# Shaping a nanobody against a CcmA-like protein

The surface this nanobody covers is a row of short strands and the loops that join them. Much of it consists of alanine, glycine, valine and threonine, with a few charged residues toward the edges. It belongs to a protein from Methanomicrobiales described as resembling CcmA, an integral membrane protein involved in cell shape determination, and the sequence may represent a single domain.

Target: MARMARVIQKGSTFYAPKGAYYEGNVRIDGDFIVPARTHFWGRLVVTGRLELGKKSSVALDVECGSAIIGSHARIKGPLVSAGDVSLLDHCVVYTVTAGGKVMLRPDVHVGDVTSADTIIVHGKVKSGKLTGKSMKVLGN

Starting nanobody: QVQLQESGGGLVQPGGSLRLSCAASGTIISSSLMGWYRQAPGKERELVASIAPSGSTYYAESVEGRFTISRDNVKNTLYLQMNSLKPEDTAMYYCRDLFRGSWGQGTQVTVSS

A model of the two together, with the target as the first chain:
Amino acid sequence: MARMARVIQKGSTFYAPKGAYYEGNVRIDGDFIVPARTHFWGRLVVTGRLELGKKSSVALDVECGSAIIGSHARIKGPLVSAGDVSLLDHCVVYTVTAGGKVMLRPDVHVGDVTSADTIIVHGKVKSGKLTGKSMKVLGN
Amino acid sequence: QVQLQESGGGLVQPGGSLRLSCAASGTIISSSLMGWYRQAPGKERELVASIAPSGSTYYAESVEGRFTISRDNVKNTLYLQMNSLKPEDTAMYYCRDLFRGSWGQGTQVTVSS
């Protein structure tokens, strides 16, 4: 099994190099910026802010401090966030549980979503049960 | 049945410190998404800090650098260390187990000279 590509650190922020594949579980203690088309075959744990680039994938679970999930990204397992989660256009995510707000952009497919705060839905989404403190539905 | 009991609130001067505790039973806090929320008079309840099972943490921008969430898995207790307190931190503080949907009863923090 090939060892995963290294990450680049600038202060408390970590970056995946372009074109990286990660075959095992990945844990980043800090913020993690992931470019487009990066693929994780295991679990992804990011103790800070995760920015997952468009068309990237995670084969298992994601756990993070907060997340922005790029358009067309796919997460096959649960996404658990201590804070806010944004799912950008066309994401496919199994489930979301967030301590903060959850934003669902147009054409997102997700199962059950639980937020301790507001769930914001932009346009049409396909979802399971949405459970939040409040809900905003916006037209675009 | 989850029970969450907050303690450690009180009256403190600006610049002071408090440590809040949340003793939990009926749940294992190291296996849950746990959070501290606060509600000031006339405001909505807001997330202050949270910790996920992996140890991932989140802090609201208004408290980052001043507050620290932690847990003691042996005592099954969640903590919020609050340093450099400001009058705007005045609120009722609540512990929550988000996987179970449970809330504590709250502990009052008042920052006033």

All structures and binding effects described here are computer predictions, not laboratory measurements. Residues are numbered sequentially along each chain, without an antibody numbering scheme. Each design adds mutations to the reference, the best sequence so far, and is compared with it.

At the outset, the binder's CDR2 lies across target E63 and A82, while CDR3 meets target T97 and A116. The framework also takes part, reaching target G99 and K133.

## Y58K and R96E

Binder Y58, in CDR2, lies against target G65, S66, A82 and G83, and R96, in CDR3, touches target A116. With lysine and glutamate in their places, the design ranks far worse. It has no reliable predicted pose, so new contacts cannot be read. Losing the ring or reversing the charge could each be responsible.

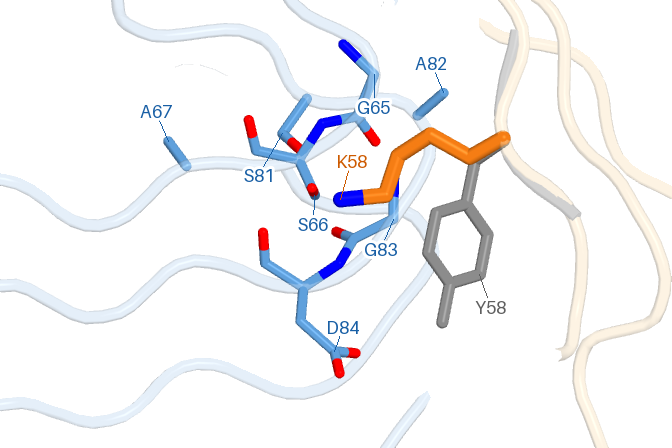
Y58K overlaid on the reference pose near target G65, S66, A82 and G83, with the old side chain gray, the new one orange and target residues blue. Only one of the repeated predictions is pictured each time, with dashes for its possible hydrogen bonds; the description keeps to bonds found in a majority of the models.

## S50F and L98F

In CDR2, S50 rests on target A82 and hydrogen bonds to its backbone. In CDR3, L98 contacts target T97, A98 and A116. Changing both to phenylalanine is predicted to impair binding severely, and the nanobody finds no convincing placement. Either ring may be too bulky, and phenylalanine cannot replace the serine's hydrogen bond.

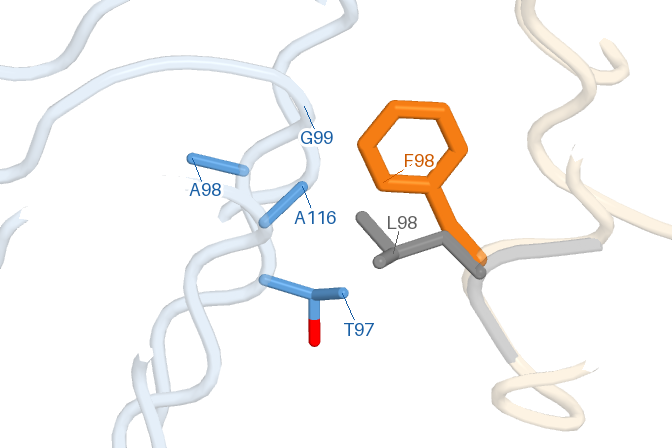
L98F overlaid on the reference pose beside target T97, A98, G99 and A116.

## P53G and F99M

The binder's P53 only grazes target E63, whereas F99 sits against target V80 and T97. The double mutant scores below the reference, and its pose is uncertain. Glycine may loosen CDR2, or flexible methionine may fit less well than the ring, but the two effects cannot be separated.

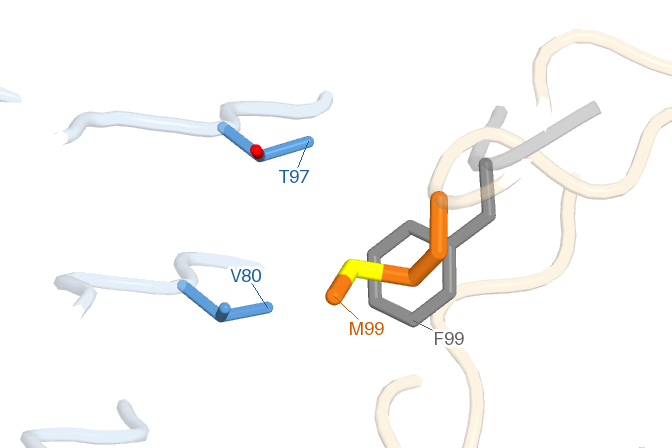
F99M with target V80 and T97.

## A52T

A52, in CDR2, touches target E63 with its methyl group. With threonine here, predicted affinity increases, and this design becomes the reference.

T52 hydrogen bonds to E63 and contacts target V80 and A82. Nearby, binder S56 gains a hydrogen bond to the backbone of target V46. Threonine probably suits this mixed site because it offers a hydroxyl to the carboxylate and a methyl group to the nonpolar neighbors.

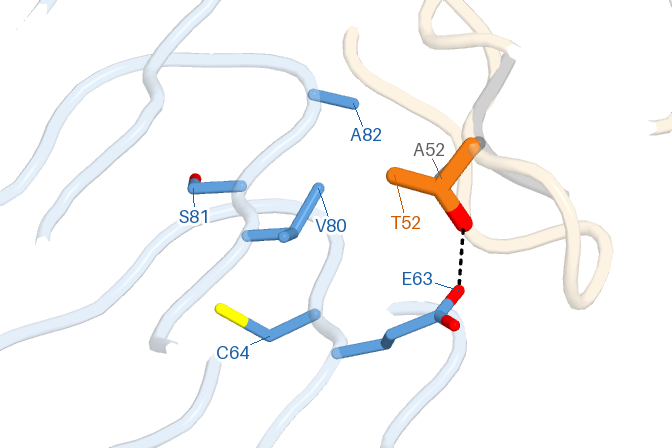
A52T among target E63, V80 and A82.

## Y58L

Here the binder's Y58, which covers target G65, S66, A82 and G83, is mutated alone. The leucine design ranks far lower and cannot be placed with confidence. Hydrophobicity alone therefore seems insufficient. Glycine-containing loops leave their backbone exposed, and a flat ring can probably cover it better than a branched chain can.

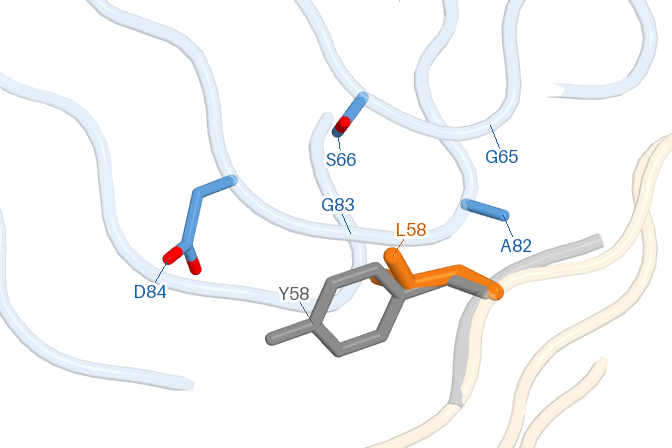
Y58L overlaid on the reference pose near target G65, S66, A82 and G83.

## Y58I and L98Y

Isoleucine replaces the same tyrosine, while tyrosine replaces binder L98 beside target T97, A98 and A116. Predicted affinity decreases sharply, and no dependable pose emerges. Given the Y58L result, losing the ring at 58 could be enough, so this design says little about position 98.

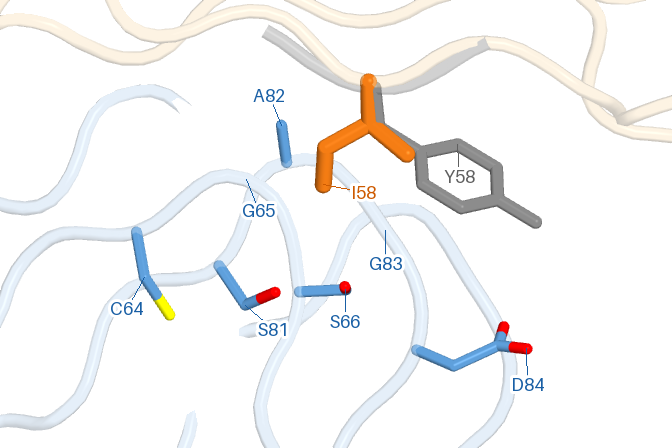
Y58I overlaid on the reference pose beside target G65, S66, A82 and G83.

## I28T and S54K

I28, in CDR1, has no steady contact with the target. S54, in CDR2, touches target V45 and hydrogen bonds to E63, while its backbone bonds to target R27 and E63. The pair of mutations ranks better, and both are carried forward.

T28 also makes no steady contact. K54 keeps the backbone bonds, lies along V45 and E63, and forms a salt bridge with target D61, though it comes close to the positive charge of target R43. The salt bridge is a plausible benefit, but this comparison does not isolate it from I28T.

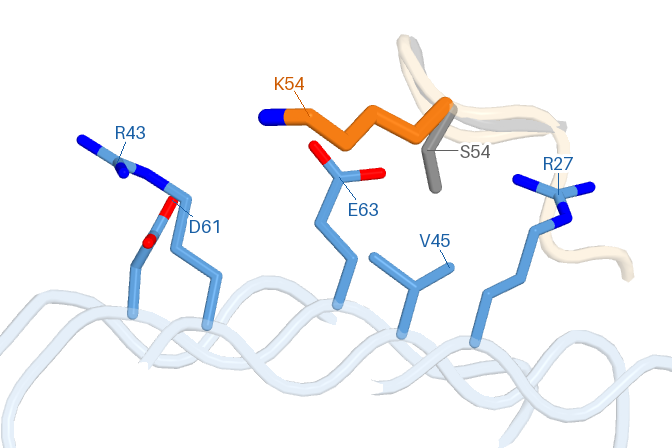
S54K with target R27, R43, V45, D61 and E63.

## K54S and Y58I

Binder K54, the partner of target D61, returns to serine, and Y58, now resting on target A82 and G83, becomes isoleucine. The design scores far below the reference.

S54 keeps the backbone bonds and hydrogen bonds to target R43 and E63, but the salt bridge is gone. I58 touches target G65, A82 and G83, and binder L33 gains contact with target S81. These contacts do not readily explain so large a drop, although the earlier results at 58 cast suspicion on the missing tyrosine.

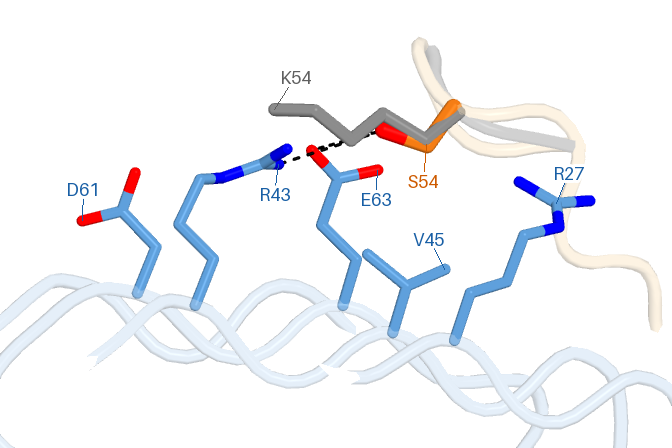
K54S with target R27, R43, V45, D61 and E63.

## S56N

The binder's S56 lies against target T47 and C64 and hydrogen bonds to the backbone of V46. Asparagine is predicted to impair binding greatly, leaving the pose unresolved. It can also form hydrogen bonds, so the likelier difficulty is fitting its longer amide side chain so close to the target.

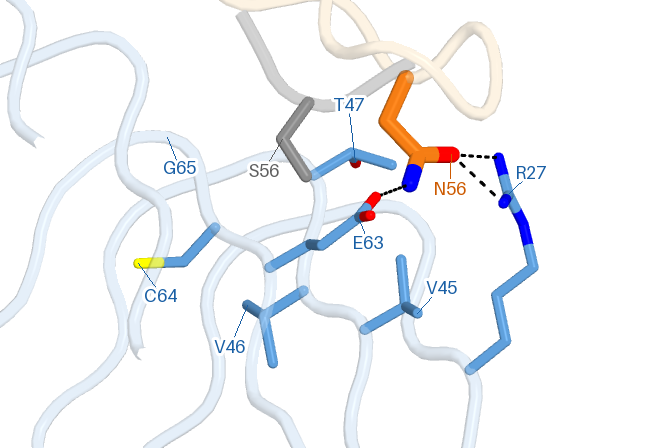
S56N near target V46, T47 and C64.

## S50Y and G55K

Binder S50 bonds to the backbone of target A82, and G55 only brushes target T47 and E63. With tyrosine and lysine at these positions, the design ranks much worse and has no trustworthy pose. Tyrosine may crowd A82, or the CDR2 turn may need the backbone freedom of glycine.

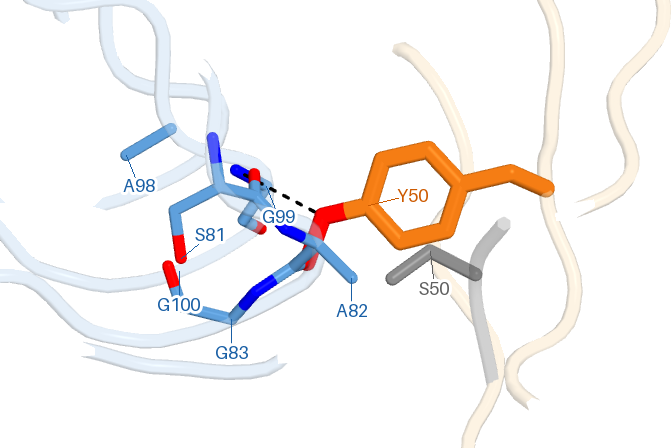
S50Y near target S81, A82, G83 and G99.

## K54G

This mutation removes the binder side chain that pairs with target D61, touches V45 and E63, and approaches R43. The design ranks about level with the reference, which keeps K54.

G54 retains only the backbone hydrogen bonds to target R27 and E63. The lysine side chain thus appears to add little overall, perhaps because repulsion from R43 offsets its salt bridge. This weakens the salt bridge explanation for the gain with I28T and S54K.

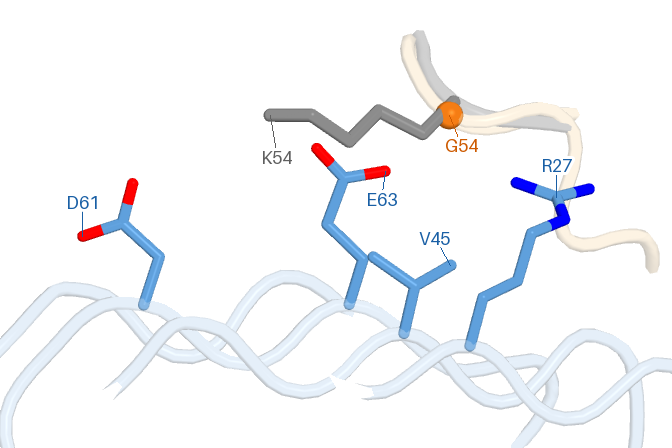
K54G with target R27, V45, D61 and E63.

## S56V and L98V

Valine replaces both binder S56, which bonds to target V46 and touches T47 and C64, and binder L98, which contacts target T97, A98 and A116. This design ranks higher and becomes the reference.

V56 stays against T47 and C64 without the hydrogen bond, and V98 touches only A116. Binder K54 loses its backbone bond to target R27 but moves clear of R43, and binder T57 loses a backbone bond to target T47. The contacts offer no clear explanation, and neither valine can be credited alone. Together with S56N, the result suggests that compact shape matters more at 56 than hydrogen bonding.

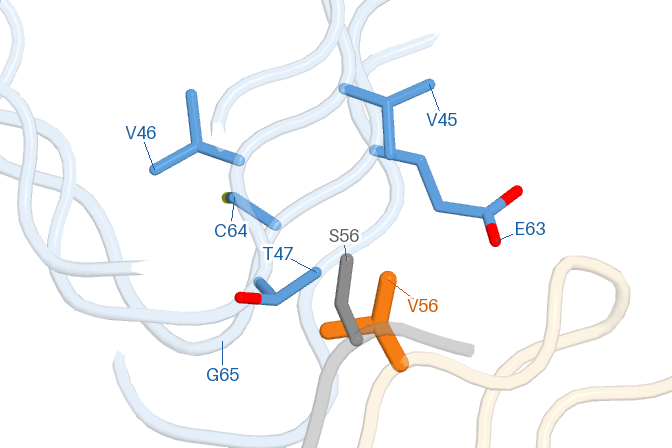
S56V beside target V46, T47 and C64.

## K54R and F99L

In the current reference, binder K54 touches target V45 and holds E63 through a salt bridge and a backbone bond. Binder F99 contacts target V80 and T97. Arginine and leucine together are predicted to improve binding, and both are kept.

R54 retains the backbone bond and forms salt bridges with both D61 and E63, despite lying against target R43. L99 contacts target T97 and T114, and binder L33 gains contact with target S81. Arginine's broad charged group may be better at spanning the acidic pair, but leucine's altered packing could equally account for the gain.

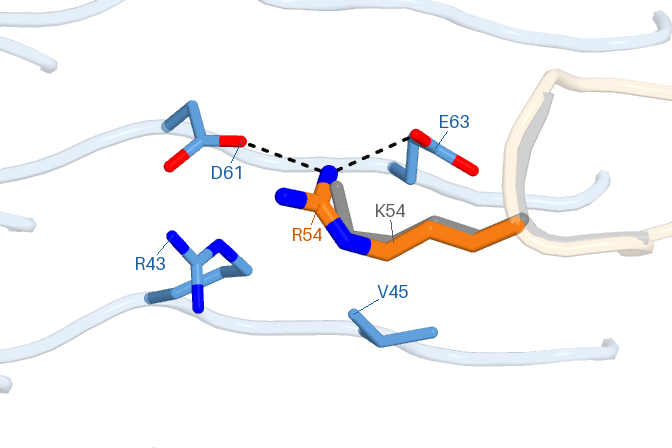
K54R with target R43, V45, D61 and E63.

## S50L and P53T

Binder S50 still bonds to target A82, while P53 makes only glancing contact with target E63 and V80. With leucine and threonine in their places, the design scores far lower and its placement is unreliable. Every larger residue tried at 50 has accompanied a steep fall, which suggests a tight site, although each came with a second mutation.

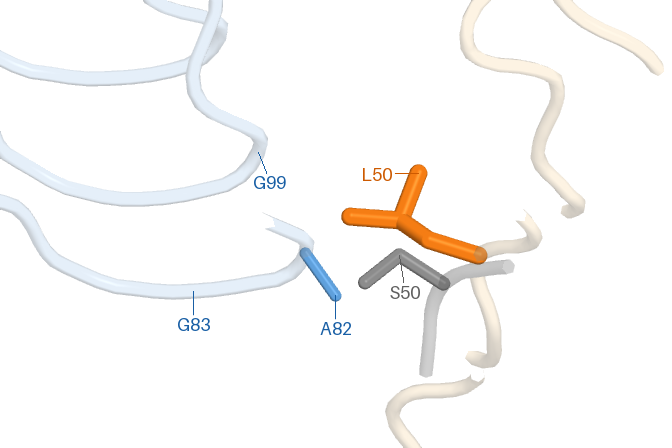
S50L near target A82, G83 and G99.

## V98H

The binder's V98 now touches target T97 and A116. With histidine, predicted affinity decreases, so valine stays.

H98 keeps both contacts and reaches target G99, but the neighboring binder L99 loses contact with T97. The larger, polar ring may disturb how CDR3 settles on this shallow surface.

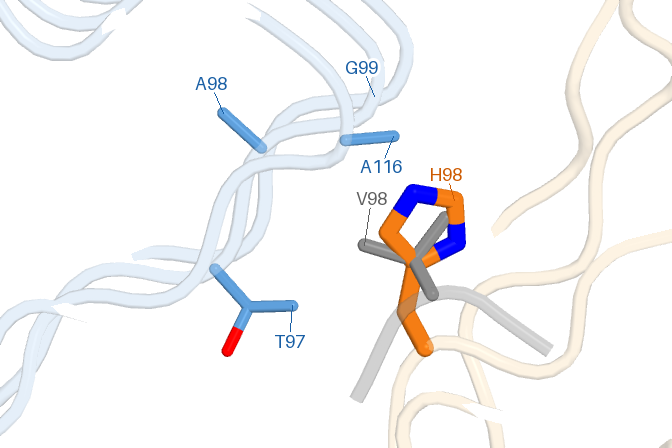
V98H with target T97, A98, G99 and A116.

## The resulting nanobody

The best design overall is the one that adds K54R and F99L to I28T, A52T, S56V and L98V. It ranks far above the starting nanobody, and its interface is predicted with confidence.

Final nanobody: QVQLQESGGGLVQPGGSLRLSCAASGTTISSSLMGWYRQAPGKERELVASITPRGVTYYAESVEGRFTISRDNVKNTLYLQMNSLKPEDTAMYYCRDVLRGSWGQGTQVTVSS

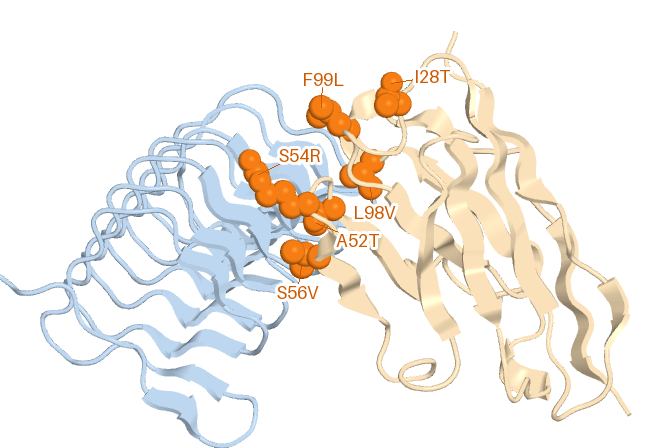
The whole final complex, with the target pale blue, the binder pale orange and side chains that differ from the start shown as orange spheres.

## What this target wants from a binder

The predictions favor a closely fitted CDR2. The clearest preferences, each supported by a single mutation, are threonine over alanine at binder position 52, between target E63, V80 and A82, and tyrosine over leucine at 58, across target A82 and G83. They also favor a compact residue at 56 and, less certainly, a small serine at 50. At 54, the backbone bond to target E63 persists in every variant tried. Arginine there can engage D61 and E63, although a positive charge is not clearly required.

In CDR3, the favored combination is aliphatic, with V98 and L99 covering target T97, T114 and A116. Binder L33 and R96 add packing, while framework Y37 and L47 meet target G99, and E44 and R45 hold target K133. Apart from one paired mutation of R96, these supporting positions are untested.

The predictions argue against replacing Y58, placing asparagine at 56 or placing histidine at 98. Bulky residues at 50, large aromatic rings at 98 and changes to P53 or G55 also look unfavorable, though that evidence comes only from paired mutations.